# Substitutions in a nanobody designed against a bacterial quinone oxidoreductase

The target is FMN-dependent NAD(P)H:quinone oxidoreductase 1 from Pseudomonas aeruginosa, and the binder is a 126-residue nanobody.

Target sequence: MSRILAVHASPRGERSQSRRLAEVFLAAYREAHPQARVARREVGRVPLPAVTEAFVAAAFHPQPEQRSLAMQADLALSDQLVGELFDSDLLVISTPMYNFSVPSGLKAWIDQIVRLGVTFDFVLDNGVAQYRPLLRGKRALIVTSRGGHGFGPGGENQAMNHADPWLRTALGFIGIDEVTVVAAEGEESGGRSFEDSCDEAEQRLLALARSA

Starting nanobody: EVQLVESGGGLVQPGGSLRLSCAASGFTSSDGMSYWVRQAPGKGLEWVATIFLDSDSTYYVDSVKGRFTISRDNAKKSLYLQMNSLRAEDTAVYYCARIEFGWFGGIFFAAEKDYRGQGTLVTVSS

Backbone model:
């Protein structure tokens, strides 16, 4: 049975193209895999807290089983978010590109799930820390929308894109290195060029849903 | 070479006070947190207190709140634990420890952890 965690980063509802495209994939995936289960996590419309010093004290506690009740409360949301991730085989992230990066809510979600001893760890090798991922057997699909053009691989503006490339790095760090990106570009200019980009993205997503 | 050296332990009667010191050397970052852990005879390690190296924010295990105070002096590269109203259950070897936060490219502020000294024995007995 496939279990999907869909993380929606856009603060917009019906107007979010990244959300719409991700939901097209999810609907097609459920049609092709009727036993699949989808859990949804809103990180754009439902704000997550920023990392605080108290969170760091709790997360880096030298004896995690000895965390105080207050420290456990400080980690409770992070533990829930990590649990949702552990329970999934496929992570679907929908996000616009905002200011060349991801929306702040998605950054906060990443900060909450990168956990020492839970999603990553380290060992000492000749006195030097070697970081290692702890997640296994998970894939990711990033569905992203961009106002401009040329932000994908080989594009004129590729170097300015710090959204999906950054997500690939963060996910790889915790052990999710099978990452597929589907993008729709040109929302700011609109018109036929944007419609064609959305149609191409939609066709790619339908194909991915059928082959998965 | 990174070194942590604890001192100030000894024998004290219940209700007494001691001040533990930890001299730190060889660290390259002032960002991170320092902490005290203790090990009672025949027991595992127990976390006691934490202090952040730049903000002086402090955190304590419930059993020592109001009795122990962790502090630091960056100029002297020293960490302290003021222990008041001592009880028999505070008997343990006390270790100072430090986690340095990485500045760049790092995972969420991780660096080498598990720097600990040789320990200093505190015995609380009538």
């Amino acid at each position: 049975m496939s279990r999907i965690l869909a993380v929606h980063a856009s603060p917009r509802g019906e107007r979010s193209q990244s959300r719409r495209l991700a939901e097209v994939f999810l609907a097609a995936y459920r049609e092709a895999h009727p036993q699949a289960r989808v859990a949804r996590r809103e990180v754009g419309r439902v704000p997550l807290p920023a990392v605080t010093e108290a969170f760091v004290a709790a997360a880096f506690h030298p004896q995690p089983e000895q965390r105080s009740l207050a420290m456990q409360a400080d980690l409770a949301l992070s533990d829930q978010l990590v649990g949702e991730l552990f329970d999934s085989d496929l992570l679907v992230i929908s996000t616009p590109m905002y200011n060349f990066s991801v929306p702040s809510g998605l950054k906060a979600w990443i900060d909450q799930i990168v956990r020492l001893g839970v999603t990553f760890d380290f060992v000492l090798d000749n006195g030097v820390a070697q970081y290692r991922p702890l997640l296994r057997g998970k894939r990711a699909l990033i569905v992203t929308s961009r106002g401009g053009h040329g932000f994908g691989p080989g594009g004129e503006n590729q170097a300015m894109n710090h959204a999906d490339p950054w997500l690939r790095t963060a996910l790889g760090f915790i052990g999710i290195d099978e990452v597929t990106v589907v993008a729709a570009e040109g929302e700011e200019s609109g018109g036929r060029s944007f419609e064609d980009s959305c149609d191409e993205a939609e066709q790619r997503l339908l194909a991915l849903a059928r082959s998965a | 070479e990174v070194q942590l050296v604890e001192s100030g332990g000894g024998l004290v009667q219940p209700g007494g006070s001691l001040r533990l010191s930890c001299a730190a050397s060889g660290f390259t970052s002032s960002d991170g947190m320092s902490y005290w852990v203790r090990q009672a005879p025949g027991k595992g390690l127990e976390w006691v207190a934490t202090i952040f190296l730049d903000s002086d924010s402090t955190y304590y295990v419930d059993s020592v709140k109001g009795r122990f105070t962790i502090s630091r002096d960056n100029a002297k590269k020293s960490l302290y634990l003021q222990m008041n109203s001592l009880r028999a259950e505070d008997t343990a070897v006390y270790y100072c420890a430090r986690i340095e936060f990485g500045w760049f490219g790092g995972i969420f502020f991780a660096a080498e952890k598990d720097y600990r000294g040789q320990g200093t024995l505190v015995t609380v007995s009538s």

The site includes a helical stretch of the target from Glu53 to Phe60, the following loop around Pro62, and strands bearing Phe122, Leu124, Ala129 and Tyr131. Numbering is sequential along each chain, not an antibody scheme. Every structure and effect described here comes from computational prediction, not measurement.

## Trial 1

The substitution p.Phe52Glu puts an acid in place of an aromatic ring in CDR2, the second binding loop. It is expected to hurt. Neither version docks reliably, so contacts cannot say why, and the starting design remains the running best.

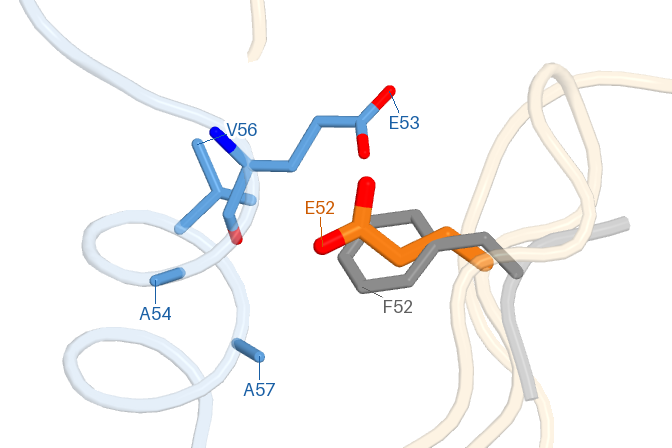
The substitution p.Phe52Glu, old side chain gray and new orange, with target Glu53, Val56 and Ala57 in blue. Throughout, dashed lines are the polar contacts of just the one model drawn; some don't hold up in repeat predictions, and the text doesn't count them.

## Trial 2

Two CDR2 serines with no established partners become aromatic through p.Ser55Tyr and p.Ser57His. Predicted binding is about the same. The nanobody's placement stays uncertain, and neither substitution is kept.

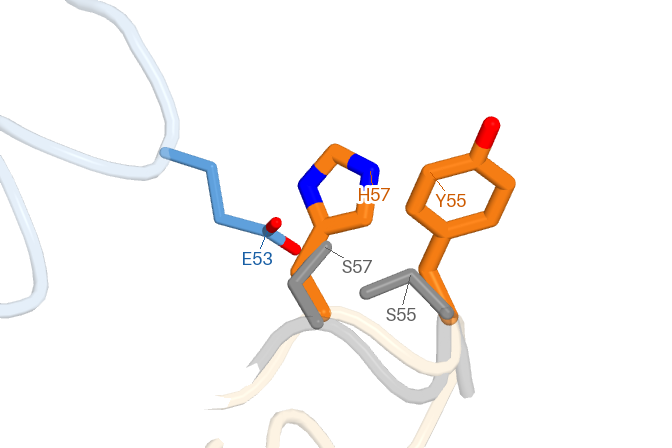
The substitutions p.Ser55Tyr and p.Ser57His with target Glu53.

## Trial 3

In CDR3, whose contacts are equally undefined, p.Gly102Ile and p.Ile107Phe add hydrophobic bulk. The pair is expected to make little difference. No dependable binding mode emerges, and both are dropped.

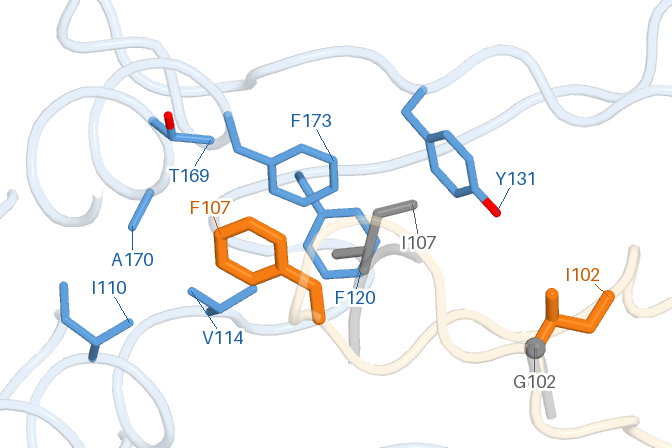
The substitutions p.Gly102Ile and p.Ile107Phe with target Val114, Phe120, Tyr131 and Phe173.

## Trial 4

Further along the unplaced CDR3 come p.Ala110Pro and p.Lys113Phe. Together they are predicted to boost binding, and this design becomes the running best. The nanobody now has a defined position, with Pro110 against target Phe122 and Phe113 against target Pro62. A stiffer loop or the exchange of a charge for a nonpolar ring could be responsible.

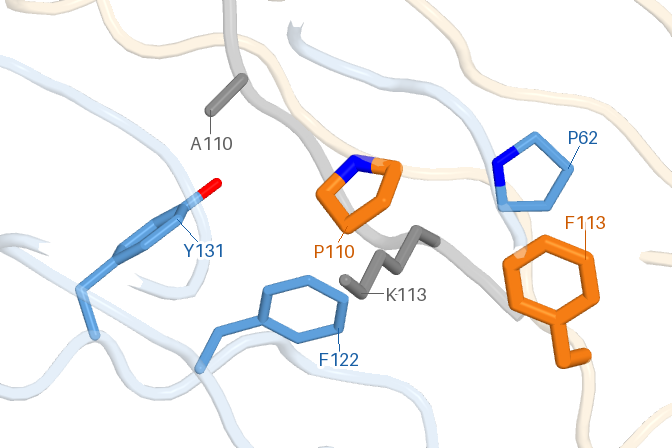
The substitutions p.Ala110Pro and p.Lys113Phe with target Pro62 and Phe122, the old binder overlaid on the new pose.

## Trial 5

Binder Phe52 rests on Glu53, Val56 and Ala57 of the target helix. The substitution p.Phe52Arg is predicted to destabilize the complex greatly and is rejected. Reliable docking disappears, suggesting that a possible attraction to target Glu53 cannot replace the ring's packing.

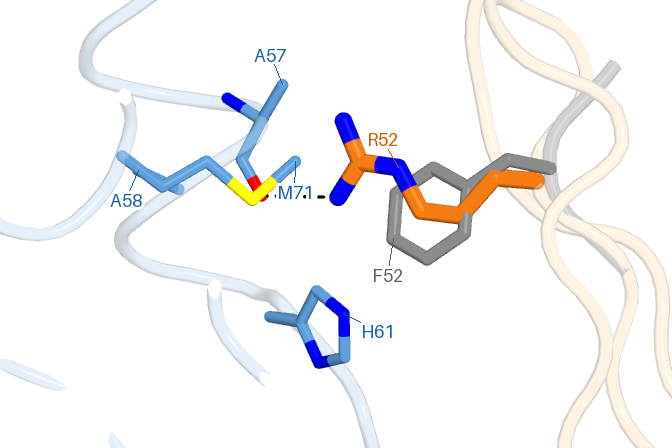
Overlay of p.Phe52Arg with target Ala57, His61 and Met71.

## Trial 6

The substitution p.Phe109Trp enlarges a CDR3 ring that lies against target Ala129. Predicted binding hardly moves, and it is not kept. In a shifted pose, the tryptophan meets target Val56 and Phe60 and makes a backbone hydrogen bond to target Tyr131. Packing lost at binder Met33, Pro110 and Phe113 may cancel these gains.

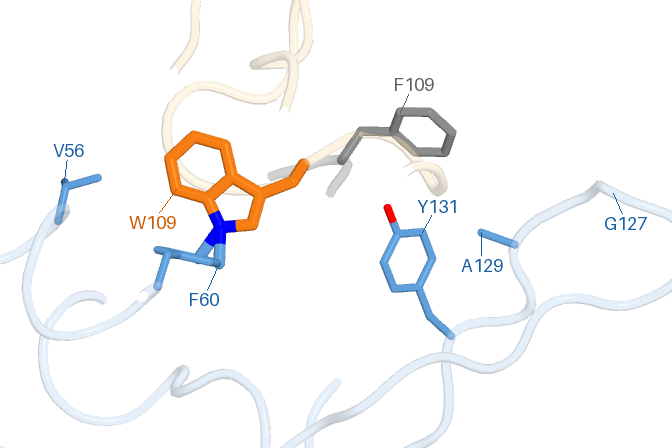
The substitution p.Phe109Trp with target Val56, Phe60, Ala129 and Tyr131.

## Trial 7

Here p.Phe52Glu is applied to the running best, where the ring covers target Glu53, Val56 and Ala57. It is expected to hurt badly and is discarded. The binder again has no clear placement. Since both charges fare poorly, this position probably needs nonpolar surface.

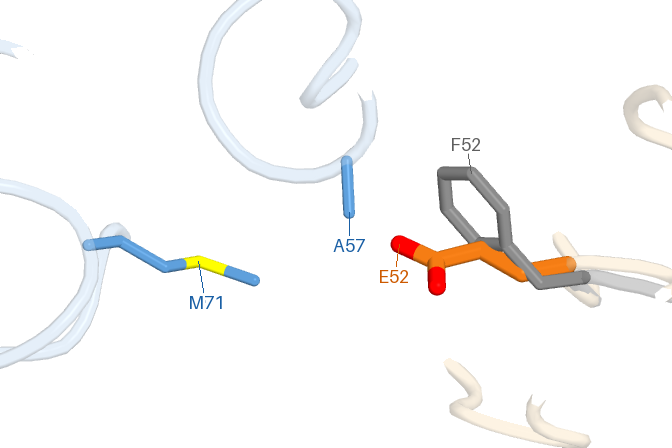
Overlay of p.Phe52Glu with target Ala57 and Met71.

## Trial 8

Binder Phe108 in CDR3 contacts target Phe60 and has a backbone hydrogen bond to target Tyr131. The substitution p.Phe108Met is predicted to be neutral and is set aside. Methionine only grazes target Leu124 and Gly127, but the pose shifts and binder Ile107 and Gly105 take over the old contacts, perhaps compensating.

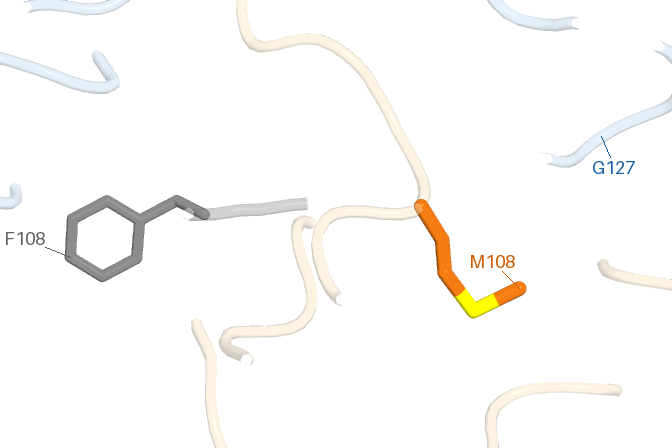
Overlay of p.Phe108Met with target Gly127.

## Trial 9

Binder Tyr35 in CDR1 leans on target Pro62 and hydrogen-bonds to the backbone of target Phe60. Removing its hydroxyl with p.Tyr35Phe is predicted to stabilize the complex, giving a new running best. The ring keeps its proline contact. The lost bond may not have repaid the cost of stripping water from the hydroxyl in this setting.

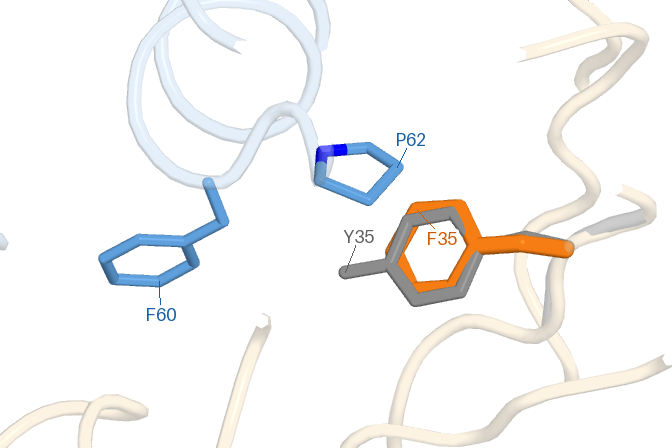
The substitution p.Tyr35Phe with target Phe60 and Pro62.

## Trial 10

The substitutions p.Phe109Gly and p.Ala111Gly remove CDR3 side chains that now merely brush target Tyr131 and Phe122, respectively. Little change in binding is expected, and neither is kept. Both glycines make only faint contact. Binder residues 112 to 114 engage the target's strand region, possibly offsetting packing lost by binder Phe101 and Phe113.

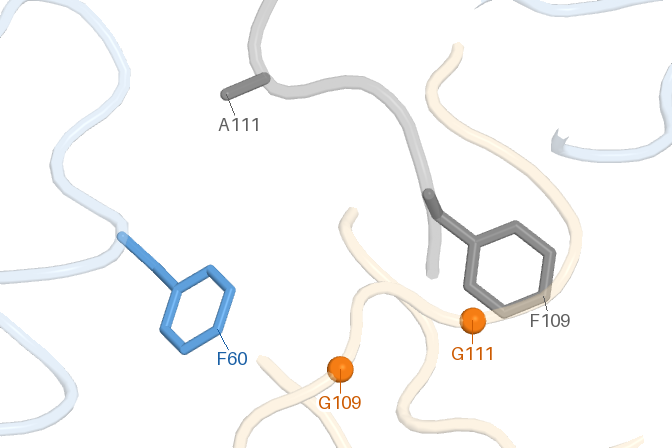
Overlay of p.Phe109Gly and p.Ala111Gly with target Phe60.

## Trial 11

Binder Ser55 hydrogen-bonds to target Glu53, while binder Pro110 sits on target Phe122. Combining p.Ser55His and p.Pro110Tyr is predicted to diminish binding, so the running best stands. Histidine preserves the bond, but tyrosine finds no lasting partner and the pose moves. A poor fit at 110 is plausible, though not isolated.

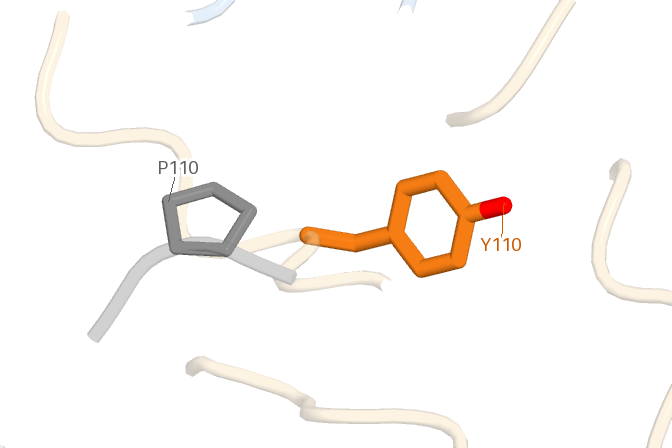
Overlay of p.Pro110Tyr, with no target residue near enough to draw.

## Trial 12

This trial pairs p.Phe109Gly, at a ring skimming target Tyr131, with p.Glu112Pro, at a CDR3 acid lacking a steady partner. The combination is expected to hurt and is dropped. Pro112 reaches target Phe122 and Ala129, but binder Met33 leaves target Val56 and binder Phe113 leaves target Pro62. Those losses may outweigh the new packing.

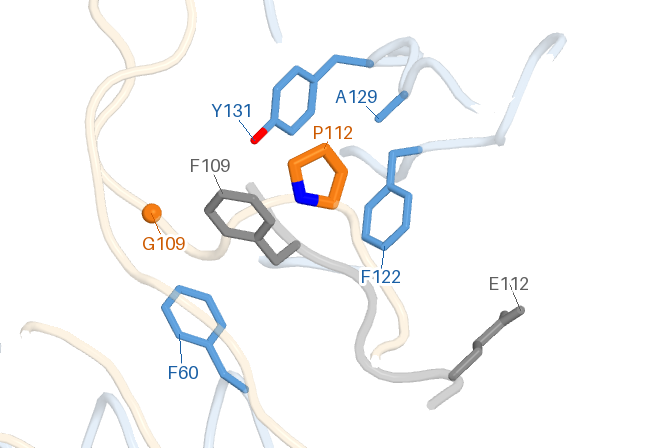
Overlay of p.Phe109Gly and p.Glu112Pro with target Phe60, Phe122 and Ala129.

## Trial 13

The reversions p.Phe35Tyr and p.Pro110Ala alter residues touching target Pro62 and Phe122, respectively. Predicted binding holds level, and the running best is unchanged. Both contacts persist, and Tyr35 regains its hydrogen bond. Ala110 adds a backbone bond to target Tyr131, which may offset the hydroxyl's cost.

This variant differs from the start only by p.Lys113Phe, pointing to that substitution as the main contributor in trial 4. Yet Phe113 leaves target Pro62 here, so removing lysine may matter more than that contact.

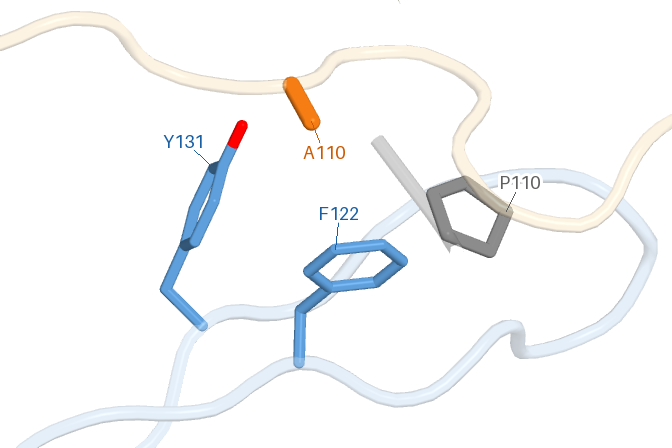
Overlay of p.Pro110Ala with target Phe122 and Tyr131.

## Trial 14

Binder Phe52 lies across the target helix, while binder Ile107 lightly touches target Phe60 and Val114. With p.Phe52His and p.Ile107Trp, binding is predicted to diminish, and both are rejected. Tryptophan settles on target Val51, Val56 and Phe60, while histidine bonds to the backbone of target Glu53 but loses target Ala57. Polarity at 52 would fit earlier results, although either substitution could be responsible.

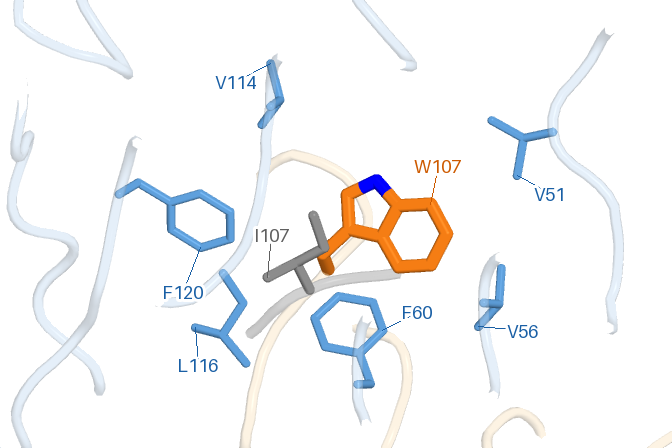
The substitution p.Ile107Trp with target Val51, Val56 and Phe60.

## Trial 15

Now p.Glu112Pro is tried alone, replacing a glutamate with no persistent target contact. It is expected to be neutral and is not retained. The proline finds no partner either, and by itself seems not to explain the loss in trial 12.

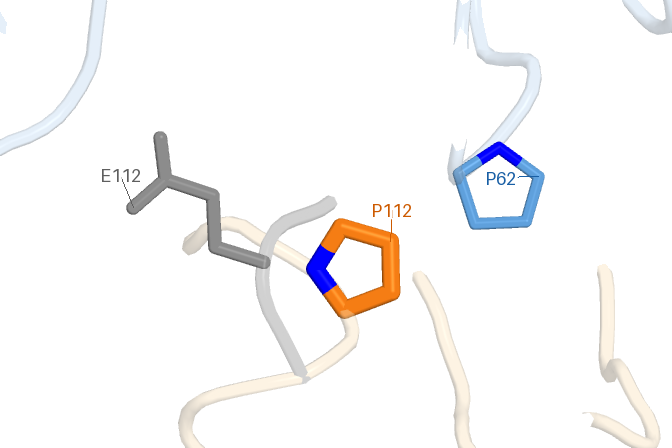
Overlay of p.Glu112Pro with target Pro62.

## Trial 16

Binder Ser57 hydrogen-bonds to target Glu53, and binder Phe113 rests on target Pro62. Introducing p.Ser57Lys and p.Phe113Met leaves predicted binding much the same, and neither is kept. Lysine lies against target Glu53, while methionine just reaches target Gln63. New packing in a shifted pose, including binder Trp103 on target Tyr131, may compensate.

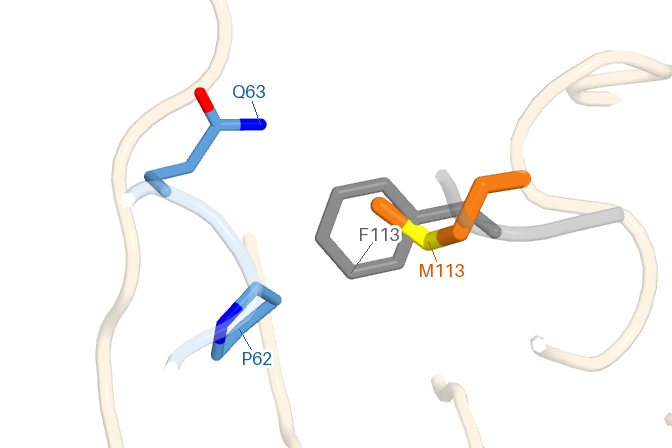
The substitution p.Phe113Met with target Pro62 and Gln63.

## Trial 17

The substitutions p.Glu100Asp and p.Glu112Pro replace two CDR3 glutamates, neither in steady contact with the target. They are predicted to boost binding slightly and enter the running best. Pro112 now nestles against target Phe122, Leu124 and Ala129, while Asp100 has no stable target partner. Because proline alone is neutral, the shorter acid may help indirectly by shaping the loop.

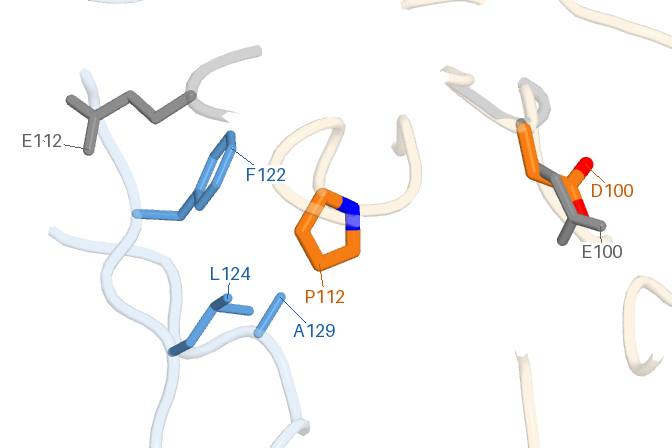
Overlay of p.Glu100Asp and p.Glu112Pro with target Phe122, Leu124 and Ala129.

## Trial 18

Binder Met33 in CDR1 contacts target Val56 and Phe60, and binder Pro110 now only grazes target Tyr131. Together, p.Met33Phe and p.Pro110Ala are predicted to destabilize the complex and are discarded. Phe33 keeps the same partners, while Ala110 has none. The contacts explain little, though a rigid ring may fit less well than flexible methionine.

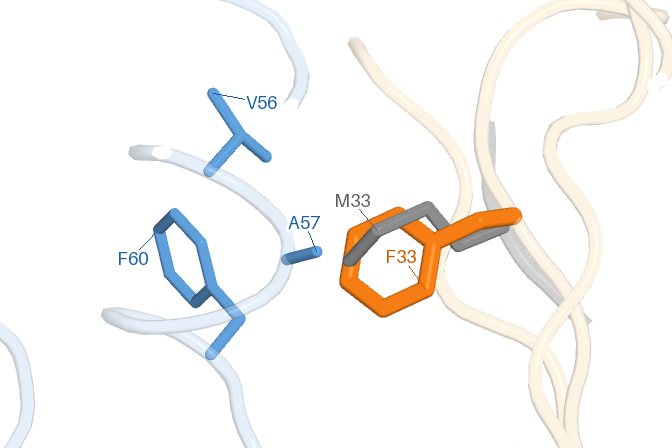
The substitution p.Met33Phe with target Val56, Ala57 and Phe60.

## Trial 19

Binder Ile107 now sits on target Val56 and Phe60, and binder Pro112 on target Phe122, Leu124 and Ala129. Exchanging them through p.Ile107Pro and p.Pro112Ile is expected to have little effect, and the swap is not kept. Pro107 retains only target Val56 and Ile112 only target Leu124. Fresh packing by binder Phe108 and Pro110 may make up the difference.

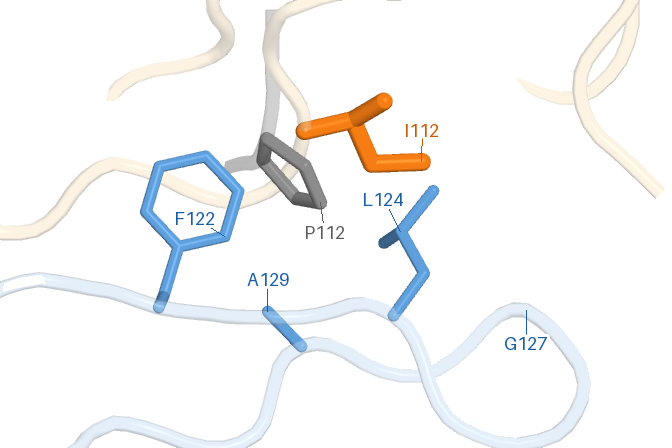
The substitution p.Pro112Ile with target Phe122, Leu124 and Ala129.

## What this target wants from a binder

The overall best design comes from trial 17 and carries p.Tyr35Phe, p.Glu100Asp, p.Ala110Pro, p.Glu112Pro and p.Lys113Phe. It is predicted to bind far better than the start, with moderate confidence in the modelled interface.

Final nanobody: EVQLVESGGGLVQPGGSLRLSCAASGFTSSDGMSFWVRQAPGKGLEWVATIFLDSDSTYYVDSVKGRFTISRDNAKKSLYLQMNSLRAEDTAVYYCARIDFGWFGGIFFPAPFDYRGQGTLVTVSS

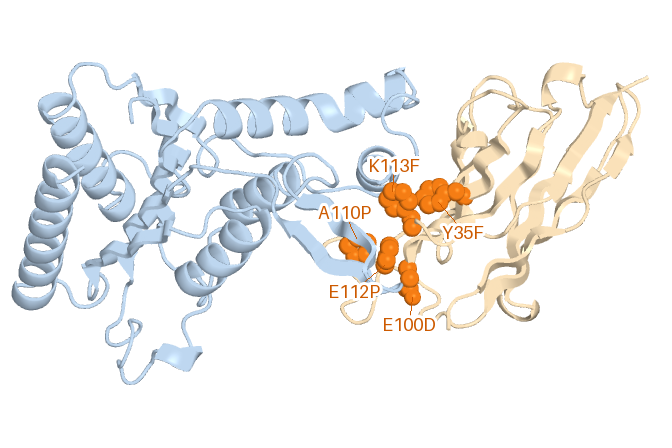
The final complex, target pale blue and binder pale orange, with side chains that differ from the start as orange spheres.

The predictions favor a largely nonpolar binding face. Binder Phe52 lies on the target helix, and binder Met33, Ile99, Phe101 and Ile107 gather around target Val56 and Phe60. Binder Ser55 and Ser57 supply hydrogen bonds to target Glu53. Around target Pro62 sit binder Phe35, Phe113 and framework Trp47, with a nonpolar residue apparently preferred to lysine at 113. On the target strands, binder Pro112 offers a small predicted gain when accompanied by Asp100.

Above all, the predictions argue against a charge at binder position 52. Aromatic rings at binder positions 33 and 110 are also suspect, though tested only in pairs. Extra bulk at binder positions 107 and 109 brings no predicted gain in the variants tried, even where it adds contacts.